Substitutions in a nanobody designed against Avd

The target was the diversity-generating retroelement protein Avd from a Candidatus Brocadiia bacterium.

Target sequence: MSEDLPVLNAWSDFLDWFFDTLDRFPKKVRFTLTTRLLNLSLDVLEDLIDAKYTSKQEKVLLLNAANRKIEKLRVLSRLCLKKQIFQPRDYERMAKELQFAGAQVGGWLKEAKQKI

Starting nanobody, numbered sequentially along the chain: QVQLQESGGGLVQAGGSLRLSCAASGGTISKYNMGWFRQAPGKEREFVAASGGSSGFTYYADSVRGRFTISRDNAKNTVYLEMNSLKPEDTAVYYCAAAPPGFLLSLLSGDPDFWGQGTQVTVSS

Backbone model:
Amino acid sequence: MSEDLPVLNAWSDFLDWFFDTLDRFPKKVRFTLTTRLLNLSLDVLEDLIDAKYTSKQEKVLLLNAANRKIEKLRVLSRLCLKKQIFQPRDYERMAKELQFAGAQVGGWLKEAKQKI
Amino acid sequence: QVQLQESGGGLVQAGGSLRLSCAASGGTISKYNMGWFRQAPGKEREFVAASGGSSGFTYYADSVRGRFTISRDNAKNTVYLEMNSLKPEDTAVYYCAAAPPGFLLSLLSGDPDFWGQGTQVTVSS
Repeated sequence: MSEDLPVLNAWSDFLDWFFDTLDRFPKKVRFTLTTRLLNLSLDVLEDLIDAKYTSKQEKVLLLNAANRKIEKLRVLSRLCLKKQIFQPRDYERMAKELQFAGAQVGGWLKEAKQKI
Repeated sequence: QVQLQESGGGLVQAGGSLRLSCAASGGTISKYNMGWFRQAPGKEREFVAASGGSSGFTYYADSVRGRFTISRDNAKNTVYLEMNSLKPEDTAVYYCAAAPPGFLLSLLSGDPDFWGQGTQVTVSS
């Protein structure tokens, strides 16, 4: 059952929406904020993929890294809202999805820390 | 925007089968993340099954895995829940739910964008 990871499929689904949304960001932030958000979101995907195929010890390190990157996405997205780069409705939907993603990674992390 | 209408509920004996339908209007659901939830009296609404629109993967609660099947007919803009080997504990109001592309976790976490009105399933012993 740990091999069946809805969070990985869900993150891929989220990225489709997120990339379209980032394409609509103002060009003046393209090489700064947009690039940072894109890279963080891809790094989360890579961490989740790697965590699927690694030992429990490495899995814990990767999931902690993914969790921190999700939190960075939350904080940076709030900045995007404050600077009116995000539409409020898009921010609300994204913030909720990020919260659920963090919860799923956190649950996986808790499982990975426990001994059999 | 998207409106969901369930049908196919009813009374069935334990061990029996039912197929629930969820017809969508006001938008095409072929790319949407679609799911089924249920709520028994006095209990919280719980996840039953989901179908990812883009991923093609299906997800089932452990209590129904192997007995229930979620499927789609995109030509009819409809999602189904095939329920076999029904047990009295499956008695509940069943709700269809939808989240747009990008928000599969919102659906799986029980916070989708759209809900149907529900259809009663009663399984007698």

All structures and outcomes described here were predicted by computation, and none was measured.

1. The substitution L105T, in CDR3, made the modelled interaction much weaker than that of the starting design. The nanobody's Leu105 had rested against Ala10, Phe100, Ala101 and Gln104 of the target, with its backbone hydrogen-bonded to Avd Glu97. With threonine there, no reliable binding mode emerged. A shorter, more polar side chain probably could not fill this largely nonpolar site, and leucine was retained.

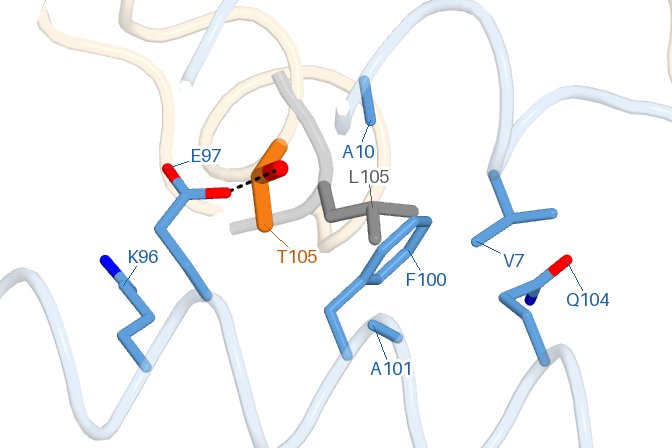
L105T near Avd Ala10, Glu97, Phe100, Ala101 and Gln104, with the old side chain in gray, the new one in orange and target residues in blue. Dashes in these pictures mark polar contacts in a single prediction; the discussion ignores those that don't recur across predictions.

2. With P100E+P101V, also in CDR3, predicted affinity rose. The nanobody's Pro100 had simply leaned on Avd Arg93, whereas glutamate kept that contact and added a salt bridge. Next door, Pro101 had only grazed Avd Asp13 and Trp17, and the valine replacing it settled against Avd Asp16. The nanobody's Asp111 lost contact with Avd Phe100. Charge pairing is a plausible source of the gain, although the two substitutions were not separated. Both were carried forward in the best design so far.

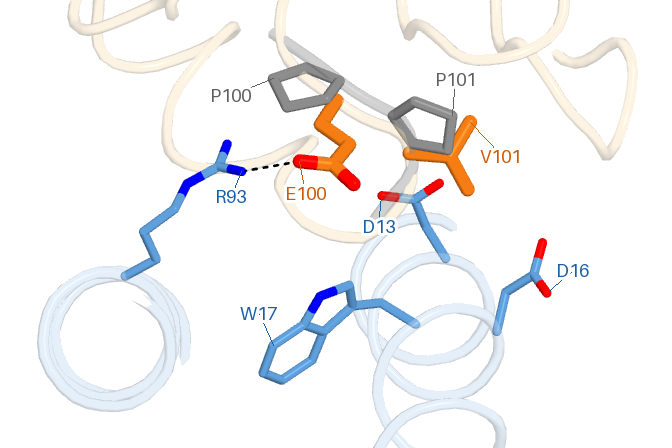
P100E+P101V beside Avd Asp13, Asp16, Trp17 and Arg93.

3. The CDR3 pair L104G+S106E was predicted to be strongly deleterious. The nanobody's Leu104 had lain against Avd Asn9, Ala10 and Asp13, while its backbone hydrogen-bonded to both Asp13 and Glu97. Its Ser106 had touched Avd Phe100 and bonded to Glu97 through backbone and side chain alike. The variant could not be placed on the target with confidence. Glycine removes a nonpolar side chain and loosens the loop, and glutamate brings a negative charge next to Avd Glu97, so either could have been responsible. Neither was kept.

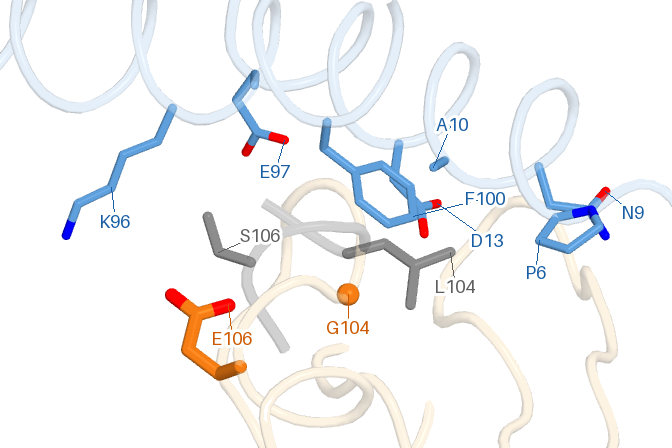
L104G+S106E with Avd Asn9, Ala10, Asp13, Glu97 and Phe100.

4. L105F increased predicted affinity over the best design so far. Phenylalanine preserved the leucine's contacts with Avd Ala10, Glu97, Phe100, Ala101 and Gln104, along with the backbone hydrogen bond to Glu97, and reached further to Avd Val7 and Trp11. Elsewhere, the nanobody's Phe57 and Asp111 picked up contacts with Avd Pro6 and Phe100, respectively, while its Val101 and Leu104 parted from Avd Asp16 and Asn9. The larger, flat ring appeared to fill the nonpolar site more completely. It joined P100E+P101V in the best design so far.

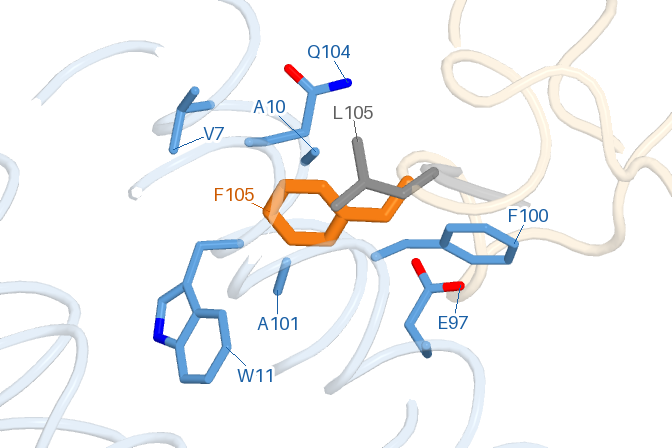
L105F among Avd Val7, Ala10, Trp11, Glu97, Phe100, Ala101 and Gln104.

5. F57W+L108N ranked far worse than that design and was discarded. In the nanobody's CDR2, Phe57 had covered Avd Pro6 and Asn9, while Leu108 in CDR3 had made only glancing contact with Avd Pro6, Ala10 and Gln104. No dependable complex was obtained for the variant. Tryptophan may have been too bulky for its place, or the leucine may have supported the loop in a way that polar asparagine could not. The contacts did not distinguish these possibilities.

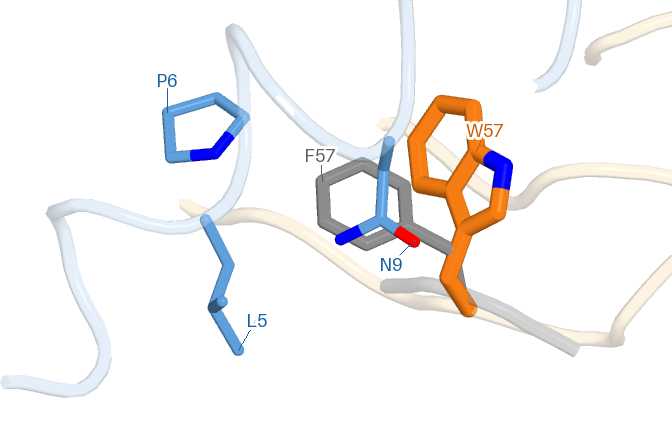
F57W near Avd Leu5, Pro6 and Asn9, with the variant laid onto the earlier design's pose.

6. Predicted affinity fell sharply with F105Y+S106L. Unlike phenylalanine, the nanobody's Tyr105 did not reach Avd Val7, Ala10, Trp11, Ala101 or Gln104. It lay against Avd Lys96, Glu97 and Phe100 and hydrogen-bonded to the backbone of Arg93. Leucine at 106 made no lasting contact, and the hydrogen bonds from both positions to Avd Glu97 vanished, as did the salt bridge from the nanobody's Glu100 to Avd Arg93. The tyrosine hydroxyl may have been unwelcome in the nonpolar site, but the loss of the serine hydroxyl could also have unseated the loop. The pair was set aside.

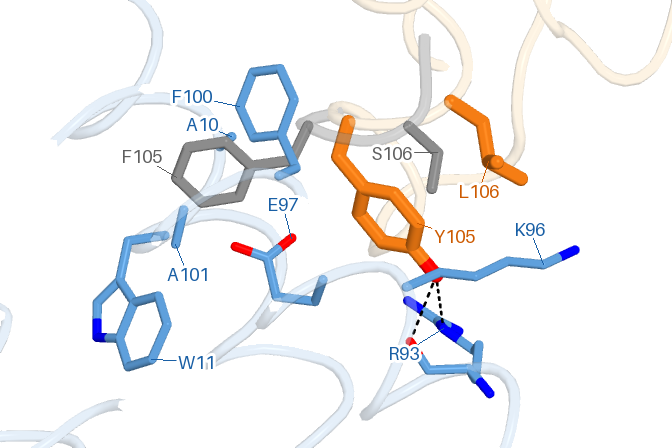
F105Y+S106L with Avd Ala10, Trp11, Arg93, Lys96, Glu97 and Phe100.

7. F103Y, in CDR3, greatly weakened the modelled interaction. The nanobody's Phe103 had nestled against Avd Trp17, Arg93 and Glu97, with a backbone hydrogen bond to Avd Asp13. Tyrosine kept most of this and even added a hydrogen bond to Arg93, but it no longer met Trp17. The new polar bond apparently did not repay the loss of contact between aromatic rings, and phenylalanine stayed.

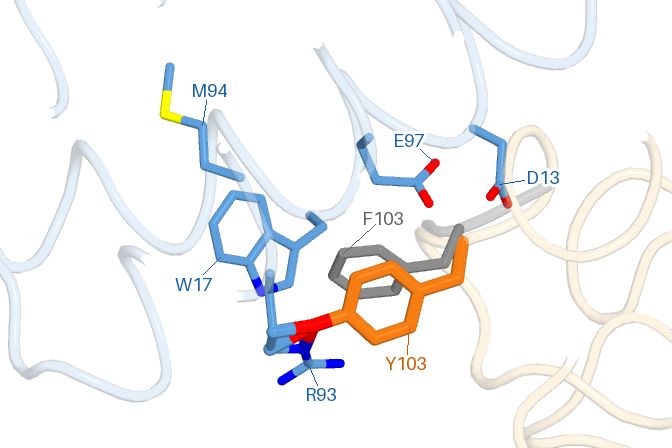
F103Y beside Avd Asp13, Trp17, Arg93 and Glu97.

8. For F105M+S106T, predicted affinity decreased steeply. The nanobody's Met105 still touched Avd Ala10, Glu97, Phe100 and Gln104, but gave up Val7, Trp11 and Ala101. Threonine at 106 retained the serine's hydrogen bonds to Avd Glu97 and its contact with Phe100, and also reached Lys96. Further away, the nanobody's Ser54 gained a hydrogen bond to Avd Asp16, and its Asp113 lost a salt bridge to Avd Arg93. Poorer filling by the slender, flexible methionine seemed the likelier cause, though threonine was not tested alone. Neither substitution was adopted.

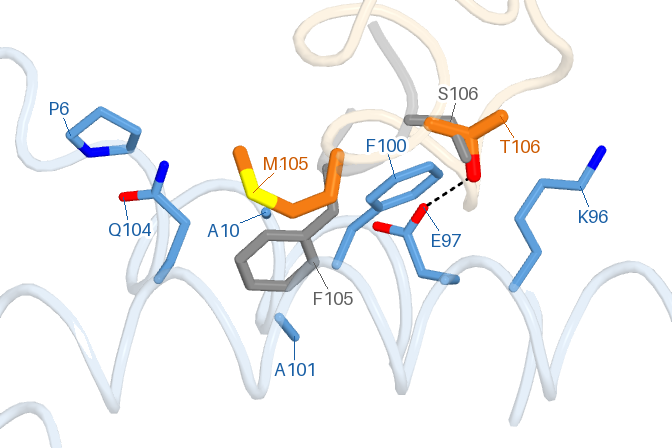
F105M+S106T near Avd Ala10, Lys96, Glu97, Phe100, Ala101 and Gln104.

9. S109I, in CDR3, ranked much worse than the best design so far. Both serine and isoleucine sat against Avd Phe100, and the only contact lost was between the nanobody's Phe57 and Avd Pro6. That does little to explain so large a drop. The branched side chain may have disturbed the shape of the loop, even though a nonpolar group beside an aromatic ring would ordinarily look attractive. Serine remained.

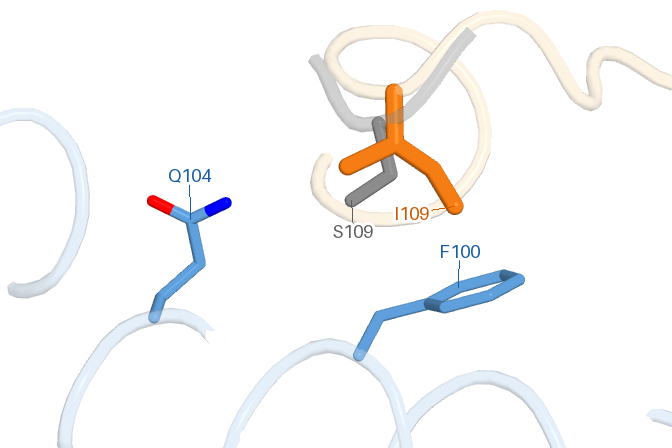
S109I next to Avd Phe100 and Gln104.

10. F57L+E100D was predicted to be deleterious. Leucine at nanobody position 57 held on to Avd Asn9 but lost Pro6, while the nearby Tyr59 gained contact with Asn9. Aspartate at nanobody position 100 still formed the salt bridge to Avd Arg93 and lay against that residue. With the charge pair intact, the loss of an aromatic ring over the proline was a reasonable explanation, although a cost from the shorter acid could not be excluded. The pair was not carried forward.

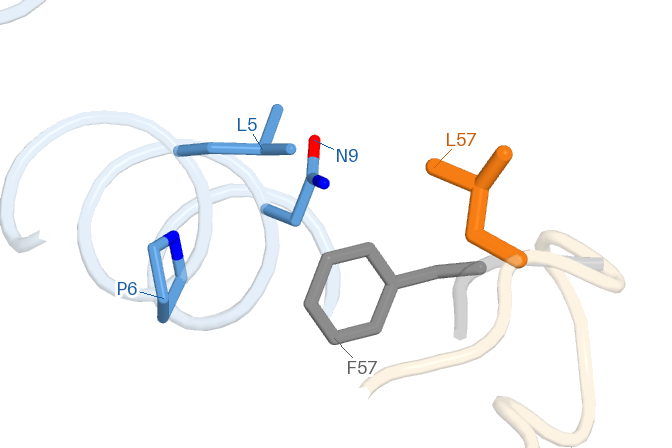
F57L near Avd Leu5, Pro6 and Asn9.

11. The modelled interaction became far weaker with G102P+F103Y, and the variant was dropped. The nanobody's Gly102 and Phe103 had each made a backbone hydrogen bond to Avd Asp13, whereas the variant had no well-defined position on the target. Proline lacks the amide hydrogen needed to donate such a bond and restricts the backbone. Its own effect remained uncertain, however, because F103Y alone had already been very costly.

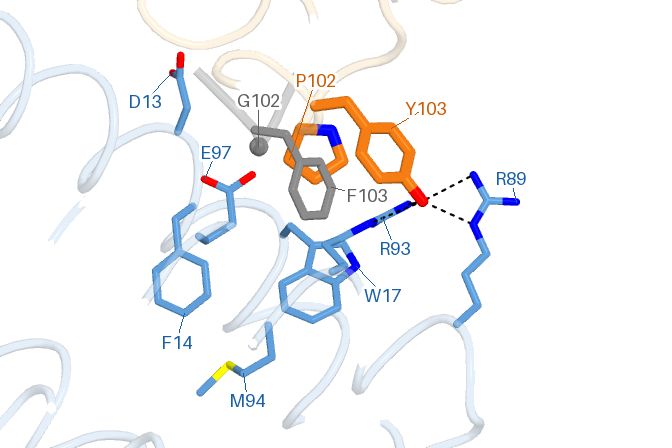
G102P+F103Y with Avd Asp13, Trp17, Arg93 and Glu97.

12. D113E, in CDR3, was predicted to be roughly neutral. Glutamate formed a salt bridge to Avd Arg93, just as aspartate had. The long, flexible arginine could presumably meet an acid of either length. With no advantage from the change, Asp113 was kept in the nanobody.

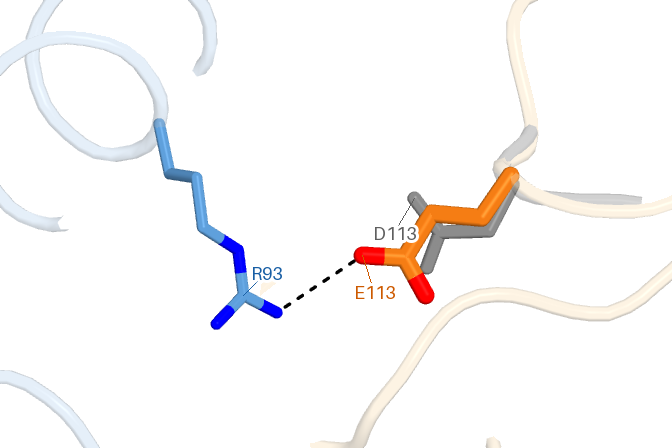
D113E beside Avd Arg93.

13. N33R+L104F brought a large fall in predicted affinity and was not retained. Asn33, in the nanobody's CDR1, had hydrogen-bonded to Avd Asp13, and its Leu104 had fitted against Avd Ala10 and Asp13. The variant gave no trustworthy bound arrangement. Arginine might seem a natural partner for aspartate, but Asp13 was already engaged by the CDR3 backbone. Either enlarged side chain could have crowded that network.

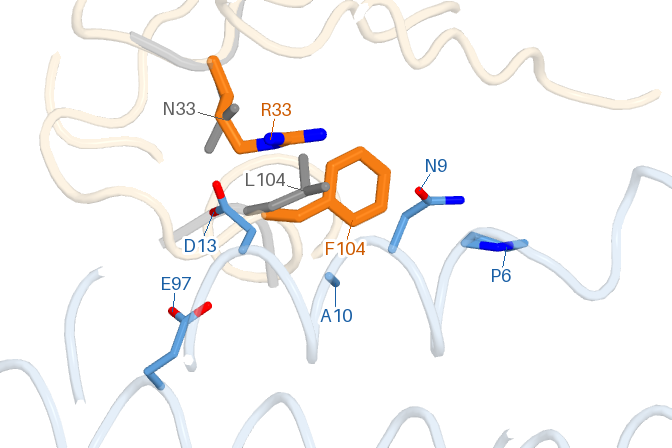
N33R+L104F near Avd Asn9, Ala10, Asp13 and Glu97, with the variant laid onto the earlier design's pose.

14. F103N+S109I ranked far below the best design so far, which was left unchanged. The nanobody's Phe103 had rested against Avd Trp17, Arg93 and Glu97, and its Ser109 against Avd Phe100, but the variant could not be positioned reliably. Small, polar asparagine would be a poor replacement for the ring. Since S109I had been strongly unfavorable by itself, the loss could not be assigned to asparagine.

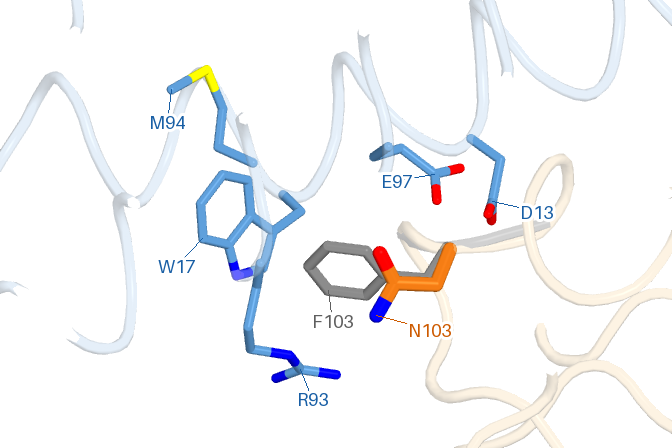
F103N near Avd Asp13, Trp17, Arg93 and Glu97, with the variant laid onto the earlier design's pose.

15. F103S was predicted to be severely deleterious and was rejected. No convincing complex was found, although serine could in principle make the same backbone hydrogen bond to Avd Asp13. This single substitution suggested that the ring itself, lying against Avd Trp17, Arg93 and Glu97, helped to anchor the loop.

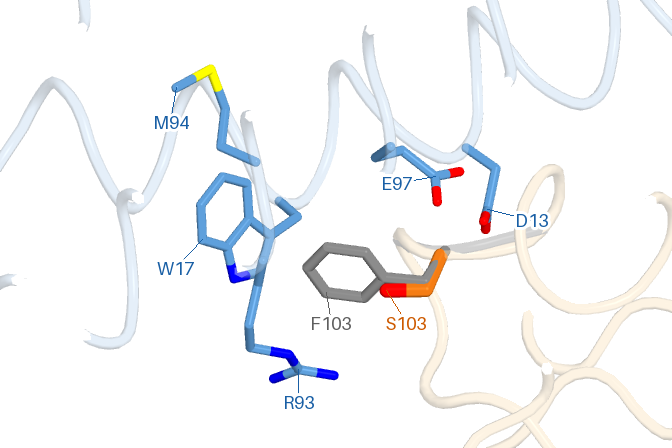
F103S near Avd Asp13, Trp17, Arg93 and Glu97, with the variant laid onto the earlier design's pose.

16. With F103L, predicted affinity again dropped a long way. Leucine kept the backbone hydrogen bond to Avd Asp13 and the contact with Glu97, but lost Trp17 and Arg93. The nanobody's Asp113 also lost its salt bridge to Avd Arg93, while its Glu100 gained one to Avd Arg89. Nonpolar character alone thus seemed insufficient, and phenylalanine was retained. Leucine and tyrosine had both failed to meet Avd Trp17, which pointed to that contact as an important one.

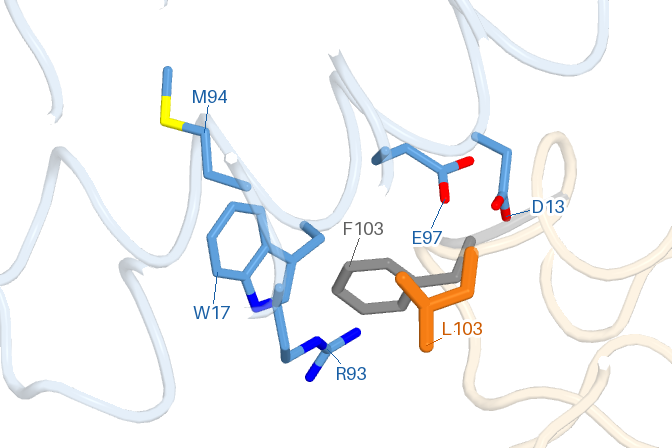
F103L beside Avd Asp13, Trp17, Arg93 and Glu97.

The best design overall was variant 4, carrying P100E+P101V+L105F. It ranked far better than the starting nanobody, and its interface was predicted with confidence.

Final sequence: QVQLQESGGGLVQAGGSLRLSCAASGGTISKYNMGWFRQAPGKEREFVAASGGSSGFTYYADSVRGRFTISRDNAKNTVYLEMNSLKPEDTAVYYCAAAEVGFLFSLLSGDPDFWGQGTQVTVSS

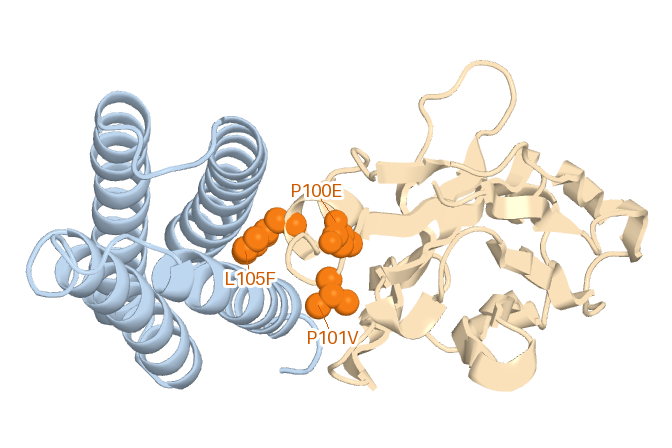
The final complex, with Avd in pale blue, the nanobody in pale orange and the side chains changed by P100E+P101V+L105F as orange spheres.

The predictions favored a binder that presents two phenylalanines from CDR3 to the helices of Avd: Phe103 against the target's Trp17, Arg93 and Glu97, and Phe105 in the site lined by its Val7, Ala10, Trp11, Phe100 and Ala101. Between and around these rings, the backbone of nanobody residues 102 to 106 hydrogen-bonded to Avd Asp13 and Glu97, assisted by the side chains of Asn33 and Ser106. Acids suited the target's basic residues, with nanobody Glu100 and either aspartate or glutamate at 113 facing Avd Arg93, and Asp111 facing Avd Lys96. Glu100 was favored together with Val101, which made no steady contact in the final complex.

The predictions argued against tyrosine, leucine or serine at nanobody position 103, threonine at 105 and isoleucine at 109. They also supported keeping the nanobody's Asn33, Phe57, Gly102, Leu104, Ser106 and Leu108, though less firmly, since these were changed only in pairs. Above all, they favored well-fitted aromatic rings and an undisturbed loop backbone over extra hydrogen bonds gained at their expense.